User: The target is a sigma-70 family RNA polymerase sigma factor from Tissierellia.

Target sequence: MRCIKIKINRKEFEELFNKYKTDIYRLAYTYVNNQADALDIVQETAYQSYLSKNKLKDKSKFKSWILKIAANKSKDLLRKNKPILVGDISILENIEAEDKASLAIFLDNLKTLSLDEKNIIVLKIYFNYTFEMIADELGITVSTGKSRYYRALEKLKLEEESI

Starting minibinder: SLKKIFEKIMSIFFRYYQNFLAAGGGGTPESQKAIKDFLKAYQELKDALDDADEEDEEWAAEVVRLANKLFRRLIALLASQ

Structure prediction before any mutation:
């Protein structure tokens, strides 16, 4: 007989959430690098975790459980703001005009890269994706994403000296 | 405006420079030189944007050139790891 299924009432949940609120904020800030967005993620995490609180089987794992929810919400926010990948620029219509112009100027520096290399650089640098997020988005391994990224950087570095 | 566009580009590049430092970058002579070169290019573009004359085509061309230079310095910095 392992564990009795543990239910967390509203008061107990609020106490546990408040205990780790700062850790949640710090993790979210690492992803989004913006105070307002990180605070929004704390609120989204509170809401989602409360709805799911009775899925947690072991209260001692509350910290790791809540931080996983926060990480997922942070990644969702980053994905919400990304444009369609570079191979179809016509689908950038959801982006404000200044953002389109900034991205277009960024892309001009990548003209010699293959599409896969462009997508790696854009996701990593312009949109601040982690290699895990890139792997999920592009359907590749983290190792492949890293090797493409550093290879693309080396290509761009070598081009600097040819002018 | 053109100034706002390039200020956004500068902020993106500077954010990634900060991520490089937070990840422990800057521990080699190559990376230290790349840091100095990046910061110099950043300041050059910032100065050009602060002295904006958006009706001057030579100013616009210079800002584009400086932004491309800043990008290349960022690439050199990131490749120095």
């Amino acid at each position: 007989m392992r564990c009795i299924k543990i239910k967390i009432n509203r008061k107990e949940f609020e106490e546990l959430f408040n205990k780790y609120k700062t850790d949640i904020y710090r993790l979210a800030y690492t992803y989004v690098n913006n105070q307002a967005d990180a605070l929004d993620i704390v609120q989204e995490t509170a809401y989602q975790s409360y709805l799911s609180k009775n899925k947690l089987k072991d209260k001692s794992k509350f910290k790791s459980w809540i931080l996983k929810i926060a990480a997922n919400k942070s990644k969702d926010l980053l994905r919400k703001n990304k444009p369609i990948l570079v191979g179809d620029i016509s689908i950038l219509e959801n982006i404000e005009a200044e953002d389109k112009a900034s991205l277009a100027i960024f892309l001009d520096n990548l003209k010699t890269l293959s599409l896969d290399e462009k997508n790696i650089i854009v996701l990593k640098i312009y949109f601040n994706y982690t290699f895990e997020m890139i792997a999920d988005e592009l359907g590749i391994t983290v190792s492949t994403g890293k090797s493409r990224y550093y290879r693309a950087l080396e290509k761009l570095k070598l081009e600097e000296e040819s002018i | 405006s053109l100034k706002k566009i390039f200020e956004k580009i500068m902020s993106i590049f500077f954010r990634y420079y900060q991520n490089f430092l937070a990840a422990g970058g800057g521990g080699t002579p190559e990376s230290q030189k790349a840091i100095k070169d990046f910061l110099k290019a950043y300041q050059e573009l910032k100065d050009a944007l602060d002295d904006a004359d958006e009706e001057d085509e030579e100013w616009a061309a210079e800002v584009v050139r400086l932004a491309n230079k800043l990008f290349r310095r960022l690439i050199a910095l990131l490749a120095s790891q």

All structures and outcomes here are computed predictions, with no experiment behind them.

Round 1 is Y16F+L78F. Binder Y16, on helix 1, rests against target K124 and I125, and binder L78, on helix 3, against target I125 and L153. What happens?

Reply: Predicted affinity falls, and the variant cannot be placed reliably on the target. The missing hydroxyl or the extra bulk at 78 could be responsible, but the swaps come together. The starting design remains the parent sequence.

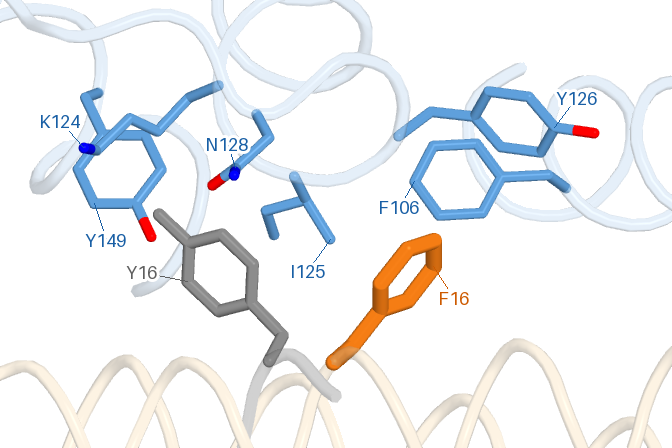
Y16F near target K124 and I125, with the old side chain gray, the new one orange and target residues blue. These views use one predicted model apiece and draw its polar contacts as dashes; the text counts only contacts that most of the models share.

User: Round 2 is R15N, on helix 1. The arginine touches target N33 and hydrogen-bonds to the target backbone at I125 and Y126.

Reply: The modelled interaction gets weaker, with no dependable arrangement of the complex. Asparagine is probably too short to keep those backbone bonds, which this parent sequence may rely on.

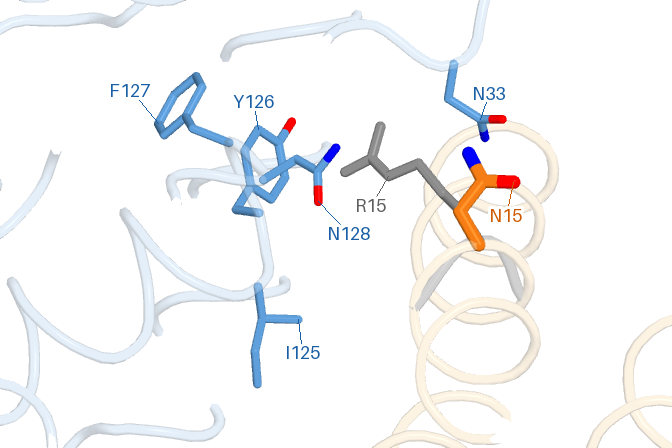
R15N laid onto the earlier pose, near target N33, I125 and Y126.

User: What about F6Y in round 3? Binder F6, on helix 1, lies against target I105.

Reply: Predicted affinity is about the same, so the swap is not kept. Tyrosine still meets I105, suggesting that either ring serves. Elsewhere, binder N68 loses its hydrogen bond to target N109.

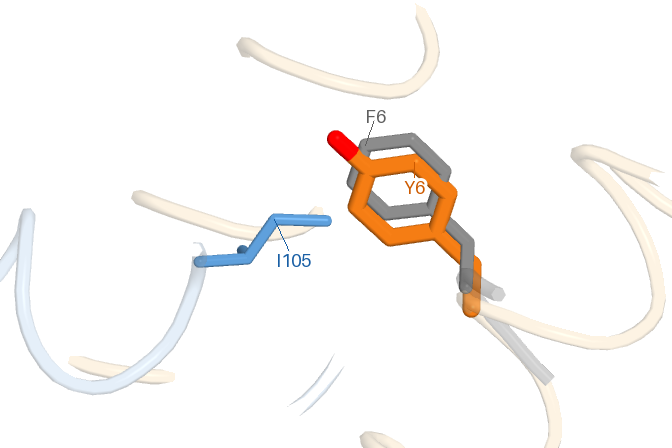
F6Y beside target I105.

User: Round 4 is F71H+L78Y, both on helix 3. Binder F71 sits among target F106, N109, L110 and L156, while binder L78 meets target I125 and L153.

Reply: The predicted effect is negative, and no trustworthy pose emerges. Both swaps bring polar groups to a largely hydrophobic surface, a plausible cost that cannot be assigned to either alone.

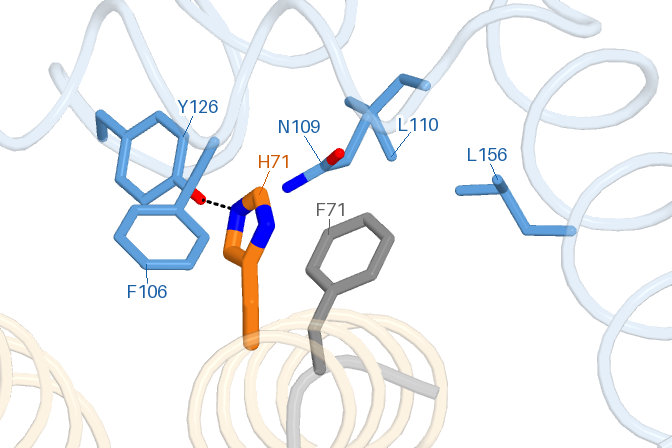
F71H among target F106, N109, L110 and L156.

User: Round 5 is I9L, on helix 1, where the isoleucine contacts target S102 and I105.

Reply: Predicted affinity is lower, so I9 stays. Leucine branches differently and may fit less comfortably in this parent sequence, though there are no reliable contacts to confirm that.

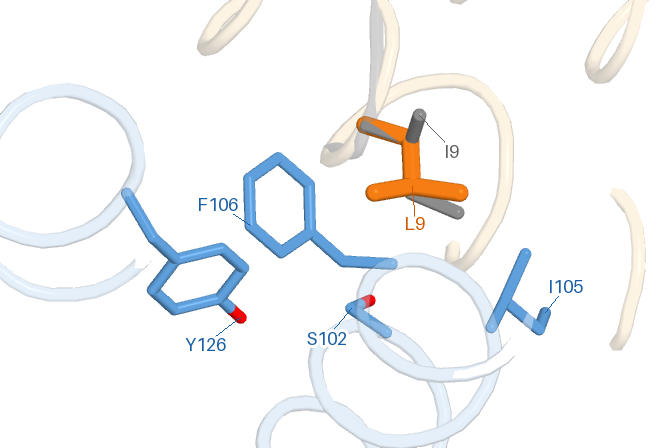
I9L overlaid on the earlier pose, beside target S102 and I105.

User: Round 6 is Y16W alone, replacing the tyrosine that leans on target K124 and I125. How does it fare?

Reply: It gives a weaker modelled interaction and an uncertain placement. Tryptophan's larger ring system may be hard to accommodate against this stretch of the target.

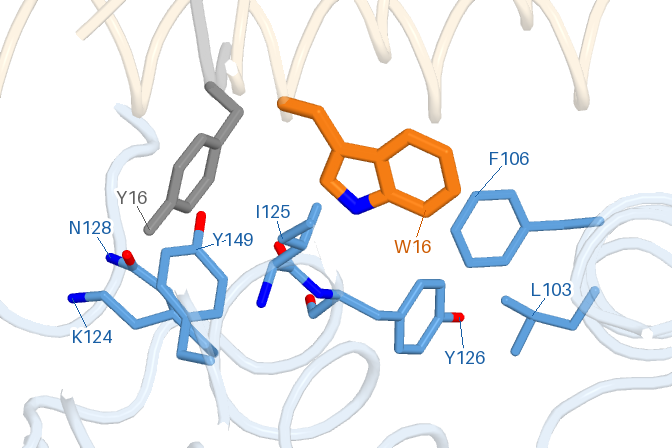
Y16W near target K124, I125 and N128.

User: In round 7, K4I replaces a helix 1 lysine that rests against target E98.

Reply: Predicted affinity falls, leaving no credible pose to inspect. Lysine probably suits the acidic neighbour better than an uncharged, greasy isoleucine does.

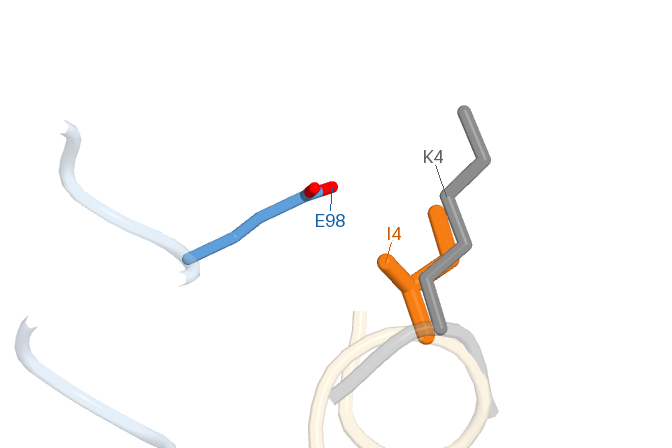
K4I laid onto the earlier pose, next to target E98.

User: Round 8 is I5K+I12Y, on helix 1. Binder I5 touches target A101 and S102, and its backbone hydrogen-bonds to that serine. Binder I12 meets target Y126.

Reply: The pair has a negative predicted effect, and the complex is unresolved. A charge in a close-fitting spot or a bulky ring against Y126 could each be costly; this round cannot separate them.

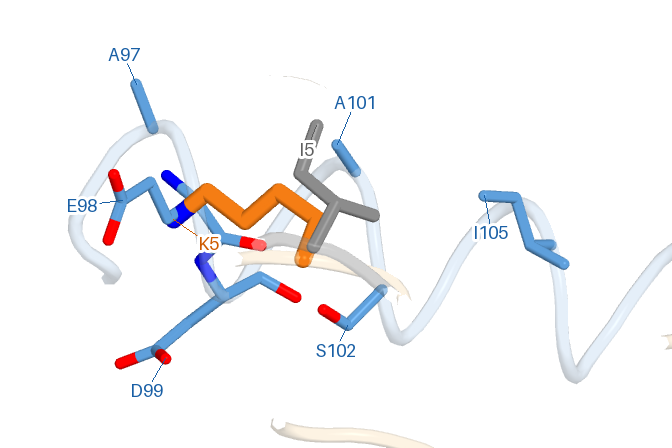
I5K overlaid on the earlier pose, near target A101 and S102.

User: Round 9 is I9T, again at the isoleucine beside target S102 and I105.

Reply: Predicted affinity holds roughly steady, and the parent sequence stays. Threonine hydrogen-bonds to target S102, perhaps offsetting the packing lost at position 9 and between binder I5 and that serine.

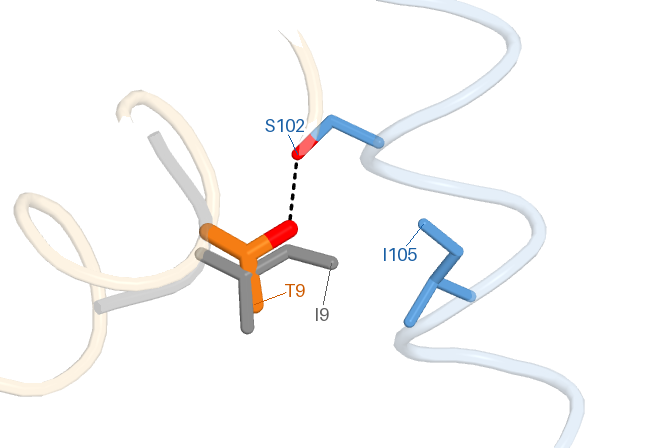
I9T beside target S102 and I105.

User: Round 10 is F6W+R15F. Binder F6 contacts target I105, while binder R15 reaches target N33 and the backbone of I125 and Y126.

Reply: The modelled interaction gets weaker, without a convincing pose. Phenylalanine cannot make arginine's side-chain hydrogen bonds, and tryptophan may crowd I105, so either could contribute.

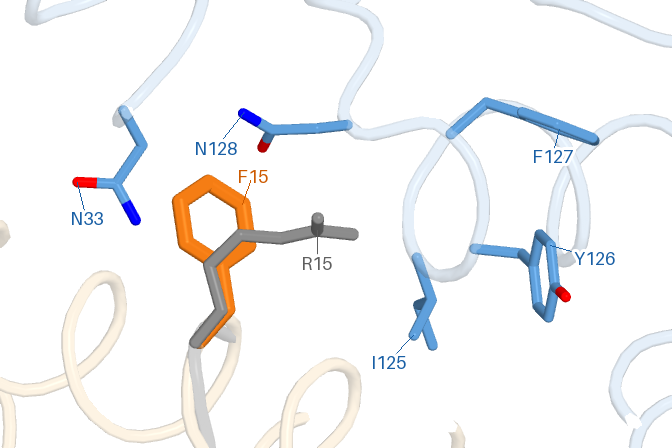
R15F laid onto the earlier pose, near target N33, I125 and Y126.

User: What does N19Q do in round 11? This helix 1 asparagine hydrogen-bonds to target N128.

Reply: The predicted effect is neutral, so N19 stays. The longer amide keeps the bond, which likely explains the tolerance. Binder S1 gains a backbone hydrogen bond to target E98, and binder R72 a salt bridge to target E160, without evident benefit.

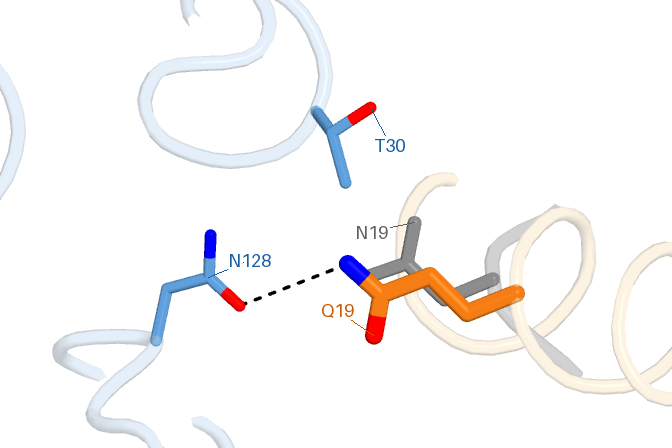
N19Q near target T30 and N128.

User: Round 12 is R73K, on helix 3, where the arginine forms a salt bridge with target E160.

Reply: There is little change in predicted affinity, and the swap is left behind. Lysine makes the same bridge, so either positive side chain seems adequate.

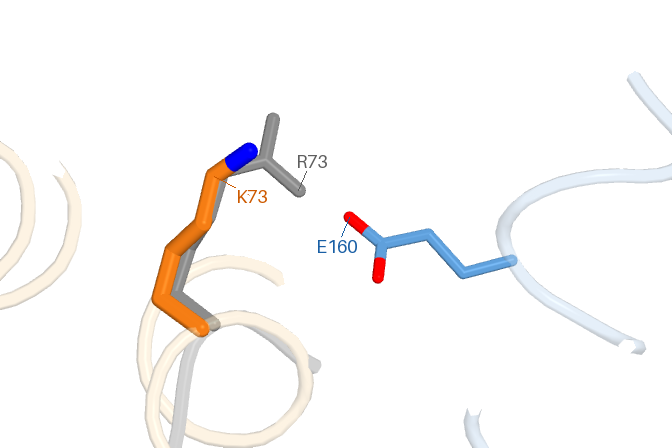
R73K beside target E160.

User: Round 13 is F71L, changing only the ring that nestles among target F106, N109, L110 and L156.

Reply: Predicted affinity is lower, and the binder's placement is unreliable. Leucine is hydrophobic too, so the size and flat shape of phenylalanine probably matter. The starting design is still the parent sequence.

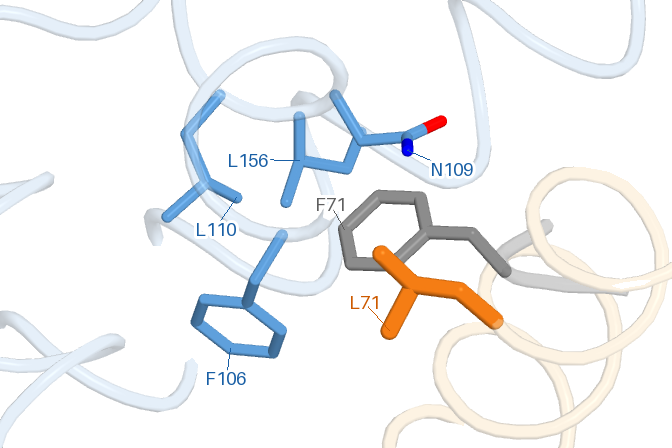
F71L among target F106, N109, L110 and L156.

User: Round 14 is F13Y. Binder F13, on helix 1, lies against target F106.

Reply: Predicted affinity rises sharply, and this variant becomes the parent sequence. Tyrosine keeps the F106 contact and shows no new hydrogen bond. Its hydroxyl might suit a partly polar environment, but the contacts do not explain so large a gain.

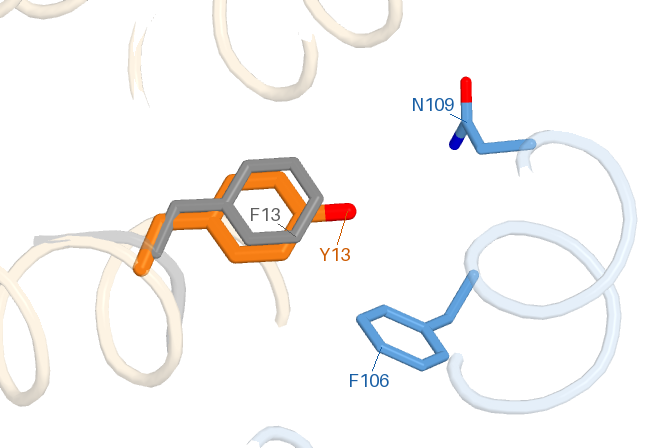
F13Y near target F106 and N109.

User: Round 15 adds R72Q, on helix 3. In the new parent sequence, this arginine rests against target E160.

Reply: The modelled interaction is about as strong as before, so R72 stays. Glutamine also touches E160, suggesting that the charge is dispensable here. Binder K8 picks up packing against target D99.

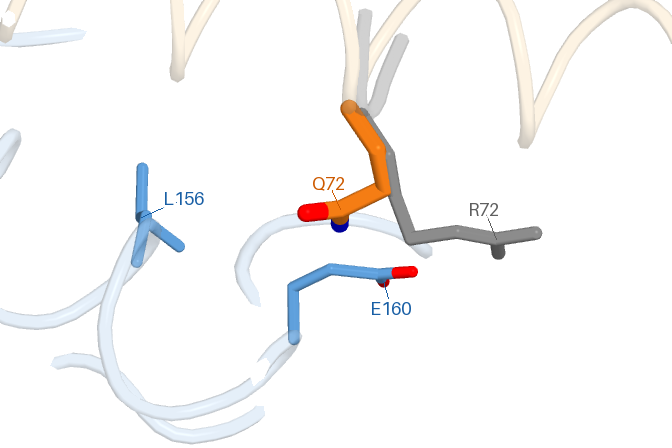
R72Q near target L156 and E160.

User: Round 16 is R15N, now alongside F13Y. Here the arginine touches target N33 and N128 and hydrogen-bonds to the backbone of target Y126.

Reply: This time the predicted effect is positive, and R15N joins the parent sequence. Asparagine retains only the N33 contact, and binder K8 loses its packing against target S102, so the contacts offer no clear reason. Given round 2, binder Y13 may steady the interface enough that arginine's reach is no longer needed.

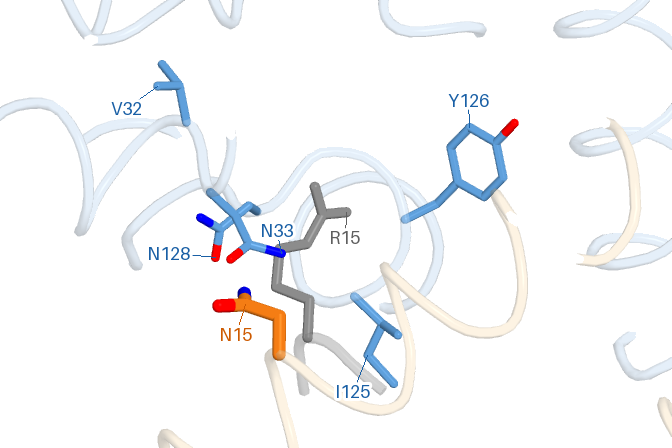
R15N near target N33, Y126 and N128.

User: Round 17 is I9L+Y16Q. Binder I9 meets target S102 and I105. Binder Y16 rests on target K124 and I125, and now also hydrogen-bonds to the K124 backbone.

Reply: Predicted affinity is higher, and both swaps are kept. Leucine retains isoleucine's partners. Glutamine touches target I125 and hydrogen-bonds to target N128 and the backbone of K124 and I125. Binder K8 gains packing against target D99 and S102, and binder N19 bonds to target N128, while binder I12 loses contact with target I125.

A slim, flexible amide may satisfy these polar groups better than a ring. That points toward Y16Q, especially after round 5, but neither swap is isolated in this parent sequence.

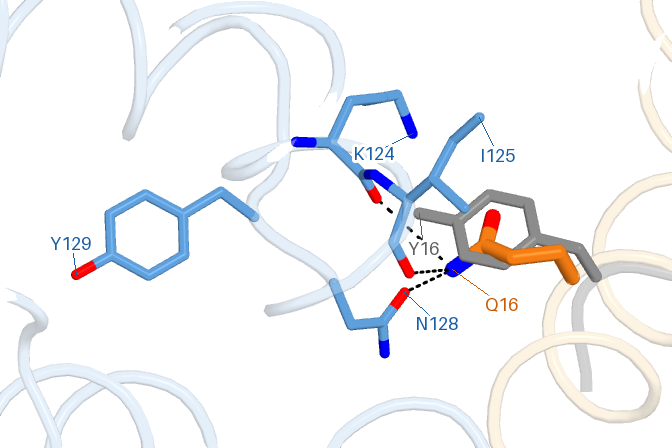
Y16Q near target K124, I125 and N128.

User: Which design is best overall?

Reply: The one carrying I9L+F13Y+R15N+Y16Q, with a confidently modelled interface and far higher predicted affinity than the start.

Its sequence: SLKKIFEKLMSIYFNQYQNFLAAGGGGTPESQKAIKDFLKAYQELKDALDDADEEDEEWAAEVVRLANKLFRRLIALLASQ

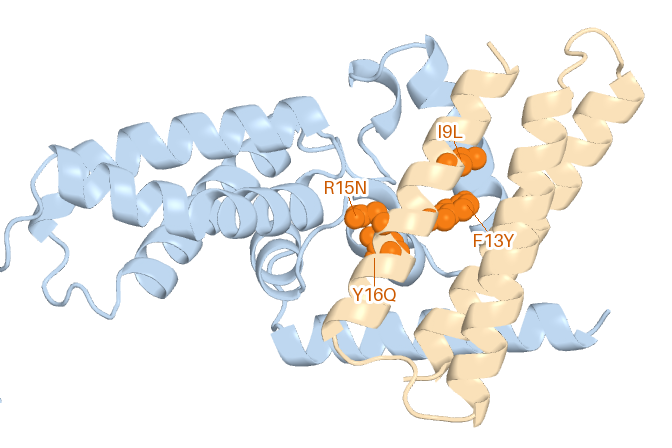
The final complex, with the target pale blue, the binder pale orange and side chains that differ from the start as orange spheres.

User: What does this target want from a binder?

Reply: The predictions favor hydrophobic packing from helices 1 and 3, bordered by polar contacts. The clearest preferences are binder Y13 against target F106, and binder F71 among target F106, N109, L110 and L156. Binder I5, F6, L9, I12, I75 and L78 supply further nonpolar packing.

Near target N33 and the stretch from K124 to N128, they favor amides at binder positions 15, 16 and 19, although N15 helps only with Y13 present, and Q16 appears only together with L9. Binder K4 and K8 suit acidic target E98 and D99, and binder E30 pairs with target K157. Near target E160, binder position 72 accepts glutamine and 73 accepts lysine.

The predictions argue against leucine at binder position 71, tryptophan at 16 and isoleucine at 4. Aromatic rings at 78, histidine at 71, lysine at 5, tryptophan at 6, tyrosine at 12 and phenylalanine at 15 or 16 also warrant caution, though that evidence comes only from paired swaps.